# Computed Mutations in a Nanobody Against a *Conidiobolus coronatus* Homeobox Protein

The target is a homeobox-domain-containing protein from *Conidiobolus coronatus*.

Target sequence: MNGRLRSRSQSKSFLPRRKRVTTKQLQVLNEQFKKNPFPSIEQRSKLSDILDISAKSIQIWFQNKRQTIRNNY

Starting nanobody, the first parent, numbered sequentially along the chain: QVQLVESGGGLVQAGGSLRLSCTASGRTSSLDEVAWFRQAPGKEREFLATVAWSDGGKYYMDSVKGRFTISRDKGKNTVYLQMDSLKPEDTAVYYCTAMEEESDELAYWGQGTQVTVSS

Every structure and every binding outcome below was predicted by computation; none was measured.

## Variant 1: D55E

When D55E was made in this binder, predicted binding to the target stayed about where it was, and the parent was kept. D55 sits in CDR2 and had no steady contact with the target. E55 came only marginally within reach of target R70. The mutation kept the negative charge and added a little length, which probably changed too little to matter.

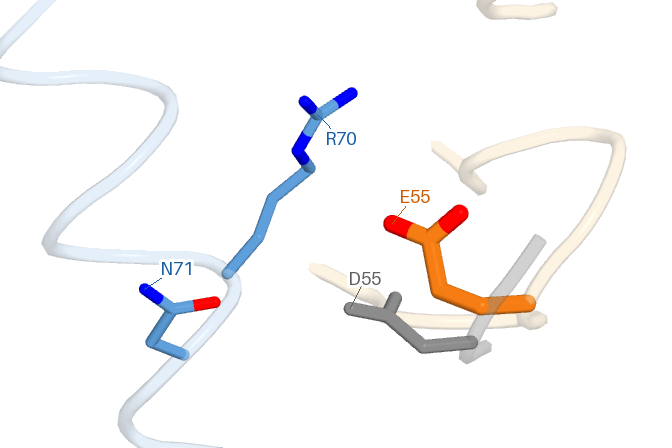
Close-up of D55E, with the old side chain in gray, the new one in orange and target residues R70 and N71 in blue. Dashes in these pictures mark polar contacts in a single prediction; the description keeps to bonds found in a majority of the models.

## Variant 2: T50W

Consider T50W: relative to the parent, the predicted affinity for the target was plainly raised, and this variant became the new parent. T50, in CDR2, had packed only against target F38. W50 kept that contact and added R66, I69 and R70. Nearby, binder S54 gained a hydrogen bond to R70 and D55 a salt bridge with it. The large aromatic side chain probably helped by covering more of the target than threonine could.

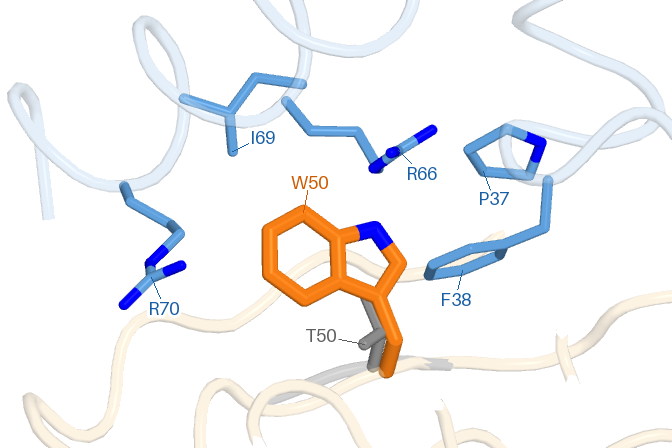
Close-up of T50W with target residues P37, F38, R66, I69 and R70.

## Variant 3: G57L

Under G57L, the interface with the target was predicted to become plainly weaker, and the parent was kept. G57 lies in CDR2 and had only grazed target Y73. L57 packed against both R70 and Y73, but two contacts disappeared elsewhere: the salt bridge from binder E33 to R66, and the packing of binder K58 on Y73. The new greasy contact may not have repaid those losses.

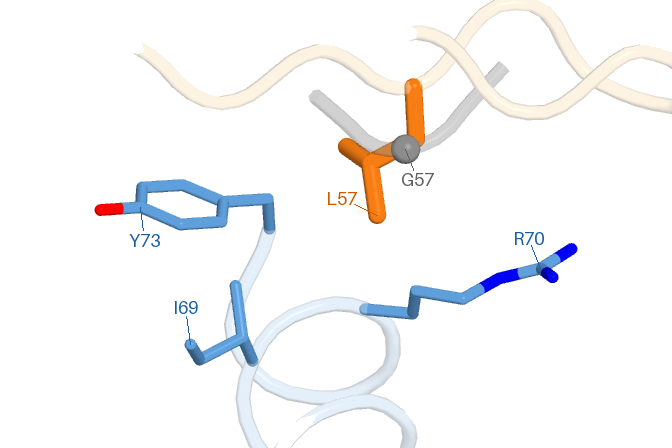
Close-up of G57L with target residues I69, R70 and Y73.

## Variant 4: G57R

G57R likely made a looser binder than the parent, by a plain margin in the predictions, and was not carried forward. In place of glycine's slight touch on target Y73, R57 made only marginal contact with I69 and R70. Binder E33 lost its salt bridge with R70, W50 its packing on I69, and K58 its packing on Y73. Placing a positive side chain near the target's own R70 probably brought like charges together.

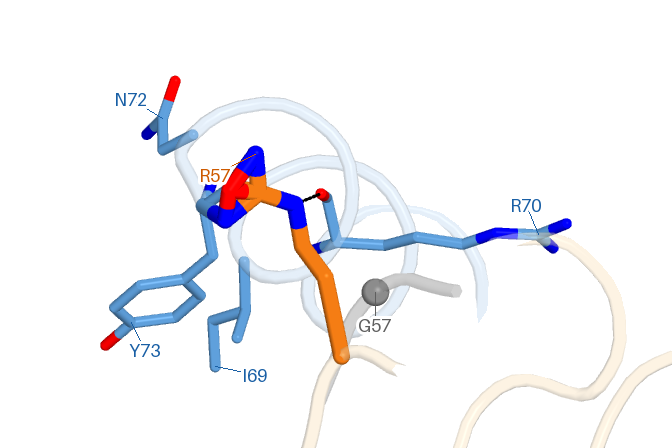
Close-up of G57R with target residues I69, R70, N72 and Y73.

## Variant 5: Y59I

With Y59I in this binder, predicted binding to the target went down by a large margin, and the parent was kept. Y59, in CDR2, had packed against target F33, P37 and I69. For I59 the model returned no placement reliable enough to read contacts from, so the cause of the drop remained open.

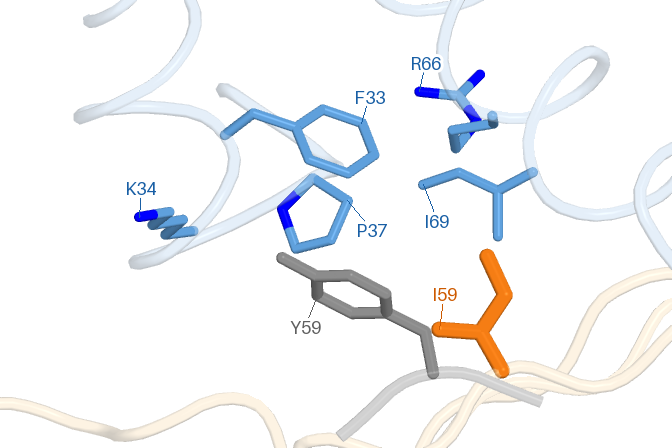
Close-up of Y59I with target residues F33, K34, P37, R66 and I69.

## Variant 6: L106I

Consider L106I: relative to the parent, the predicted affinity was greatly lowered, and the mutation was dropped. L106 belongs to CDR3 and had packed against target F38. The variant had no dependable predicted pose, so the fate of that contact could not be read. Isoleucine is as greasy as leucine and similar in size, so a simple loss of hydrophobicity does not account for the result.

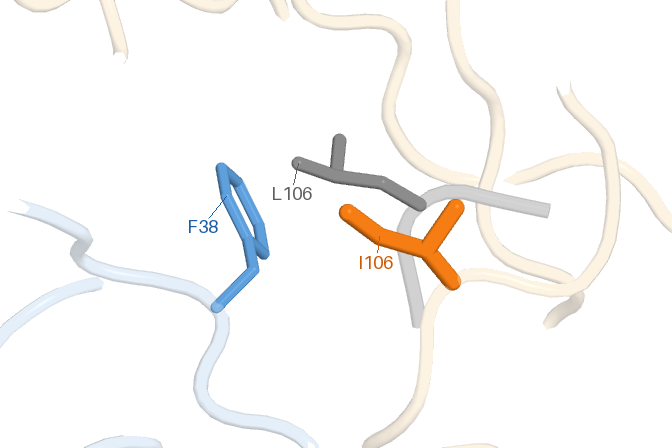
Close-up of L106I with target residue F38.

## Variant 7: D55S

Under D55S, the interface was predicted to become plainly weaker, and the parent was kept. D55 had by now formed a salt bridge with target R70. S55 packed on Y73 instead. Binder F47 gained packing on N36, but E33 lost its salt bridge with R66, S54 its hydrogen bond to R70, and K58 its packing on Y73. Serine carries no charge to pair with R70, which probably contributed to the drop.

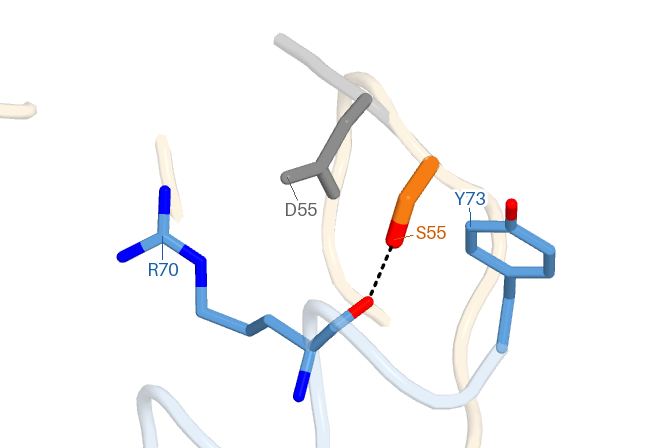
Close-up of D55S with target residues R70 and Y73.

## Variant 8: D104S

D104S likely made a tighter binder than the parent, by a plain predicted margin, and became the new parent. D104, in CDR3, had formed salt bridges with target R44 and R66, a hydrogen bond to Q63, and packing on Q59 and Q63. S104 kept only the packing on Q59 and the hydrogen bond from its own backbone to R44. Binder F47 gained packing on N36. The contacts, mostly losses, do not explain the improvement.

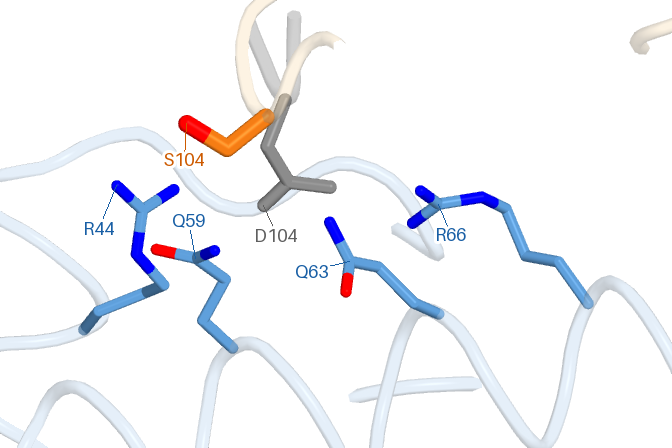
Close-up of D104S with target residues R44, Q59, Q63 and R66.

## Variant 9: D55L

With D55L in this binder, predicted binding went down by a large margin, and the parent was kept. D55 had both packed on target R70 and formed a salt bridge with it; L55 had no steady contact at all. The hydrogen bonds from binder S54 to R70 and from the G56 backbone to Y73 also vanished. An uncharged, greasy side chain is probably a poor partner for an arginine.

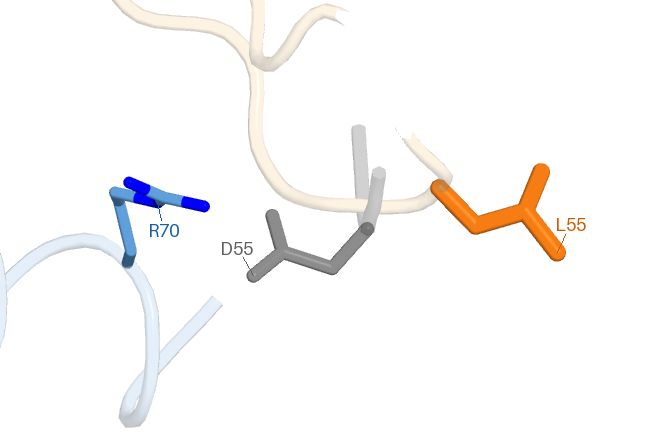
Close-up of D55L with target residue R70.

## Variant 10: E33K

Consider E33K: relative to the parent, the predicted affinity was neither clearly raised nor lowered, and the parent was kept. E33, in CDR1, had packed on target F38 and paired with R66 and R70. K33 packed on F38 and R66 but lost both salt bridges.

Around it, binder D32 exchanged a salt bridge with R70 for a hydrogen bond to Q67, and F37 moved from N36 to F38. F47 lost its packing on N36, while K58 gained a backbone-to-backbone hydrogen bond with N71. Reversing the charge beside two arginines would be expected to cost something, and the contacts do not settle why no cost appeared.

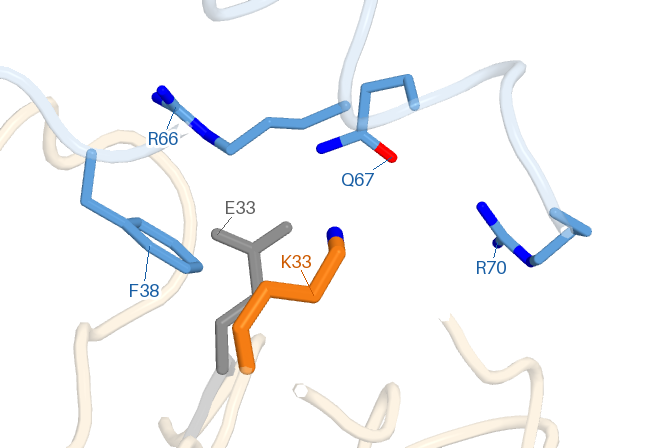
Close-up of E33K with target residues F38, R66, Q67 and R70.

## Variant 11: L106S

Under L106S, the interface was predicted to become far weaker, and the parent was kept. L106 had packed against target F38, whereas S106 made no steady contact with the target. Binder A35 picked up packing on F38, but Y59 lost its packing on F33. Serine is small and polar, so it probably could not replace leucine's greasy surface against the phenylalanine.

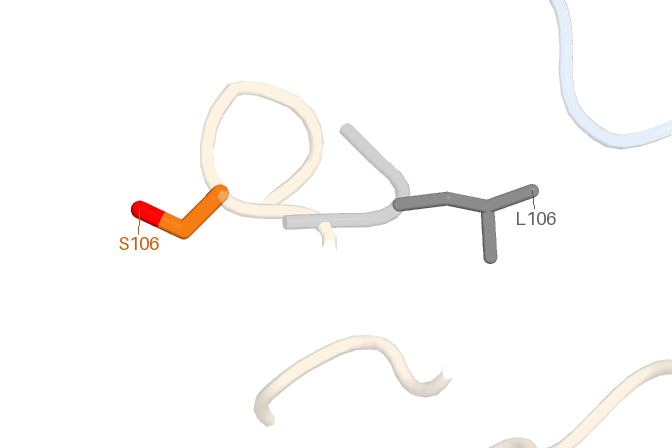
Close-up of L106S, the old binder laid onto the new pose, with no target residue close enough to be drawn.

## Variant 12: L106I, on the newer parent

L106I, repeated now that W50 and S104 were in place, likely made a much looser binder than the parent, and was again dropped. This time a pose could be read: I106 still packed on target F38, and binder A35 gained packing there too. The contacts therefore do not explain the large predicted loss. The different branching of isoleucine may matter, but that is only a possibility.

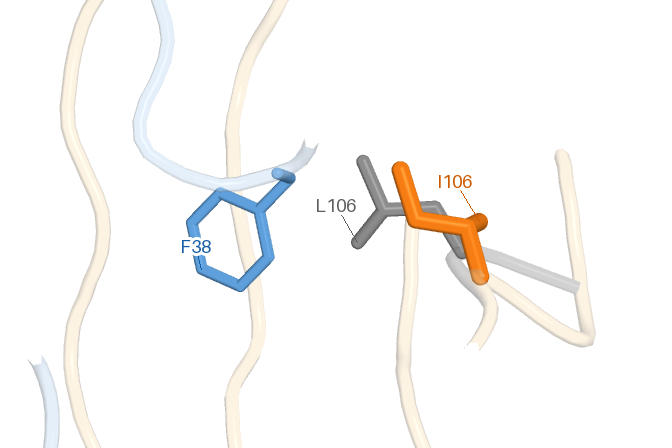
Close-up of the repeated L106I with target residue F38.

## Variant 13: A35Y

With A35Y in this binder, predicted binding went down by a large margin, and the parent was kept. A35, in CDR1, had only a slight contact with target F38. No trustworthy pose emerged for Y35. Tyrosine is far larger than alanine, so crowding is a plausible cause, though one that could not be checked.

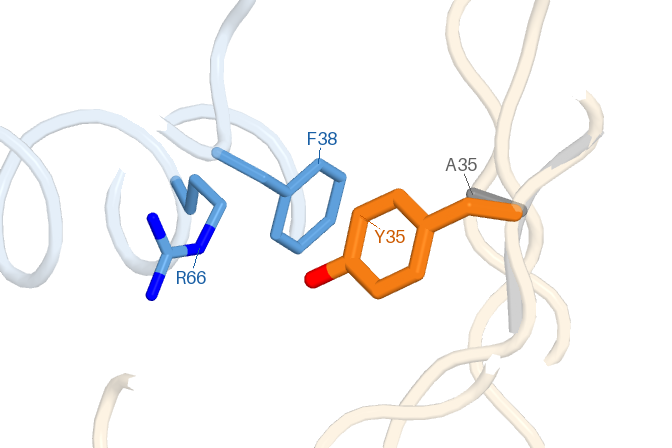
Close-up of A35Y, the variant laid onto the earlier design's pose, with target residues F38 and R66.

## Variant 14: G57E

Consider G57E: relative to the parent, the predicted affinity was greatly lowered, and the mutation was not carried forward. G57 had only brushed target Y73. The variant's pose was too uncertain to show what E57 did, so the contacts gave no reason for the loss. A negative charge in the neighborhood of R70 was evidently not enough to secure a good prediction.

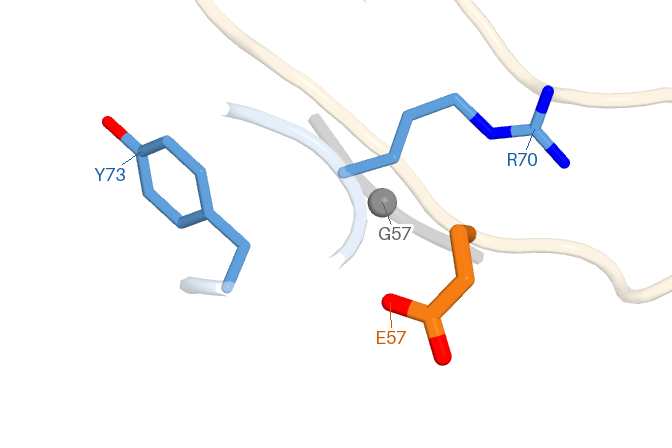
Close-up of G57E with target residues R70 and Y73.

## Variant 15: D55S, on the newer parent

Under D55S, tested again with S104 present, the interface was predicted to become plainly weaker, and the parent was kept. D55 had packed on target R70 and held a salt bridge with it; S55 only skimmed that residue. The hydrogen bonds from binder S54 to R70 and from the G56 backbone to Y73 were lost as well. The missing negative charge is again the likeliest reason.

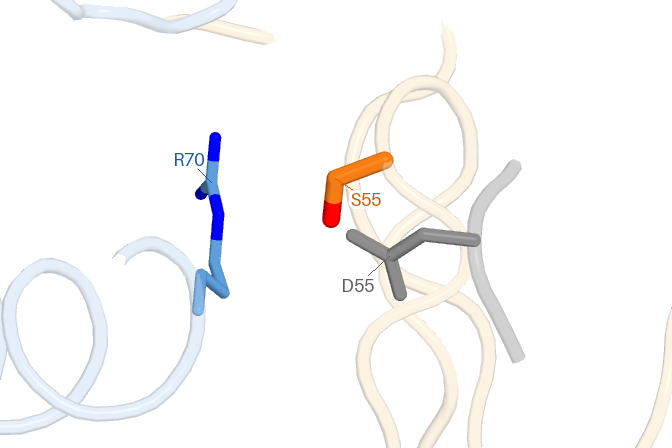
Close-up of the repeated D55S with target residue R70.

## Variant 16: Y59D

Y59D likely made a tighter binder than the parent, by a plain predicted margin, and became the new parent. Y59 had packed on target F33 and I69. D59 made only light contact with F33, K34 and I69. Binder A35 gained packing on F38, while the G56 backbone lost its hydrogen bond to Y73. The new negative charge near positively charged K34 may have helped, although no salt bridge between them was predicted.

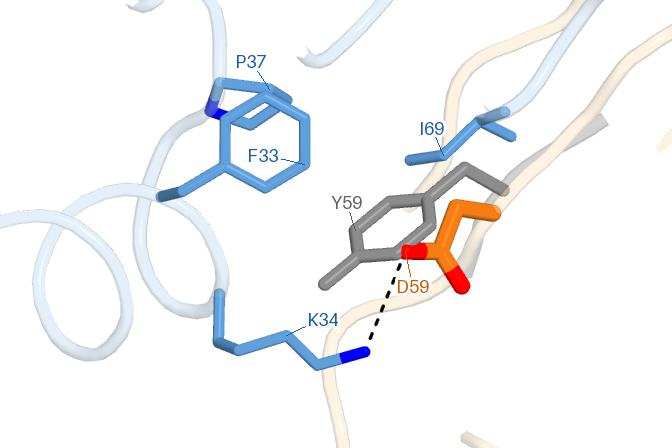
Close-up of Y59D with target residues F33, K34, P37 and I69.

## Variant 17: W50S

With W50S in this binder, predicted binding went down by a large margin, and the parent was kept. W50 had packed against target P37, F38, R66, I69 and R70. No reliable pose was obtained for S50. Serine is far too small to cover that same surface, which probably accounts for much of the loss.

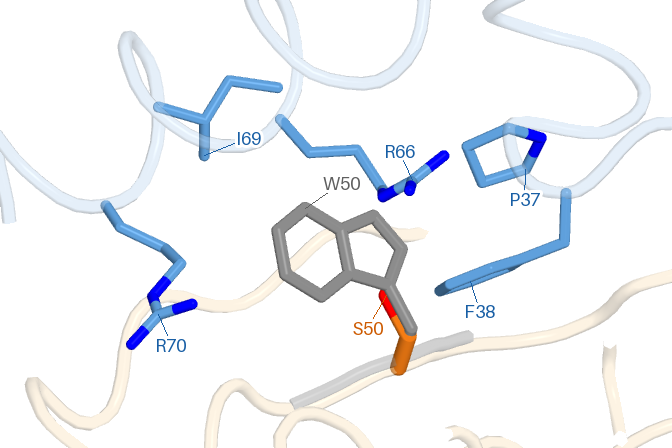
Close-up of W50S, the variant laid onto the earlier design's pose, with target residues P37, F38, R66, I69 and R70.

## Variant 18: D55V

Consider D55V: relative to the parent, the predicted affinity was plainly lowered, and the mutation was dropped. D55 had packed on target R70 and formed a salt bridge with it. V55 made only faint contact with R70 and Y73. Valine has no charge to offer the arginine, which probably explains the weaker prediction.

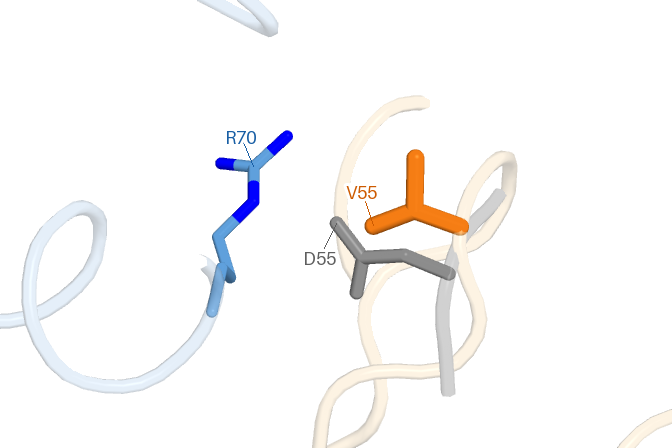
Close-up of D55V with target residue R70.

## Variant 19: G57V

Under G57V, the interface was predicted to become neither clearly stronger nor weaker, and the parent was kept. G57 had lightly touched target R70 and Y73, and V57 packed on both. Binder D55, however, lost its packing on R70. The gain and the loss may have roughly cancelled.

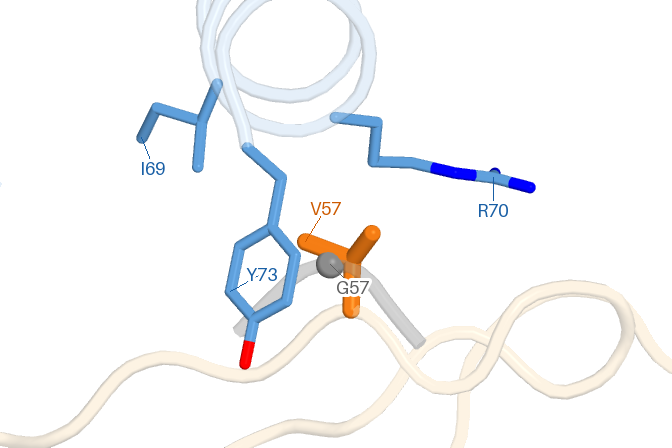
Close-up of G57V with target residues I69, R70 and Y73.

## Final design

The overall best was the parent left standing after G57V, carrying T50W, D104S and Y59D. It was predicted to bind far better than the starting nanobody, and its modelled interface was held with moderate confidence.

Final sequence: QVQLVESGGGLVQAGGSLRLSCTASGRTSSLDEVAWFRQAPGKEREFLAWVAWSDGGKDYMDSVKGRFTISRDKGKNTVYLQMDSLKPEDTAVYYCTAMEEESSELAYWGQGTQVTVSS

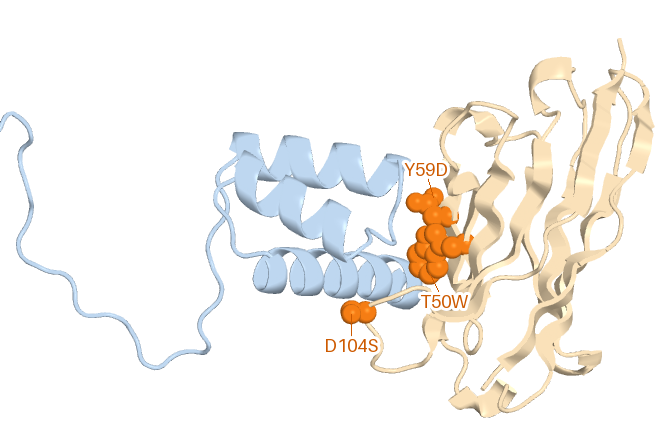
The whole final complex, with the target in pale blue, the binder in pale orange and the side chains that differ from the start as orange spheres.

## What this target wants from a binder

The predictions favored a greasy and aromatic center around target F38, bordered by negative charge facing the target's arginines.

- Position 50 favored a large aromatic side chain. Tryptophan improved on threonine and reached P37, F38, R66, I69 and R70 in the final model, while serine in its place was predicted to be far worse.

- Position 106 favored leucine against F38. Serine and isoleucine both fell far behind, so hydrophobicity alone did not suffice.

- Position 55 favored an acid facing R70. Serine, valine and leucine all lowered predicted binding. Glutamate was neutral, but it was tried only before the salt bridge had appeared.

- Position 59 favored aspartate over tyrosine, while isoleucine did badly on an earlier parent. Position 104 favored serine over aspartate, for reasons the contacts leave unclear. Negative charge is therefore not helpful everywhere.

- Position 57 favored staying small. Glycine and valine ranked about equally, whereas leucine, arginine and glutamate were predicted to be worse.

- Position 35 favored alanine over bulky tyrosine. Position 33 accepted glutamate or lysine about equally, despite the salt bridges glutamate formed.

The main things to avoid, on these predictions, are trimming the tryptophan at 50, replacing the leucine at 106, removing the acid at 55, and adding charge at 57 or bulk at 35.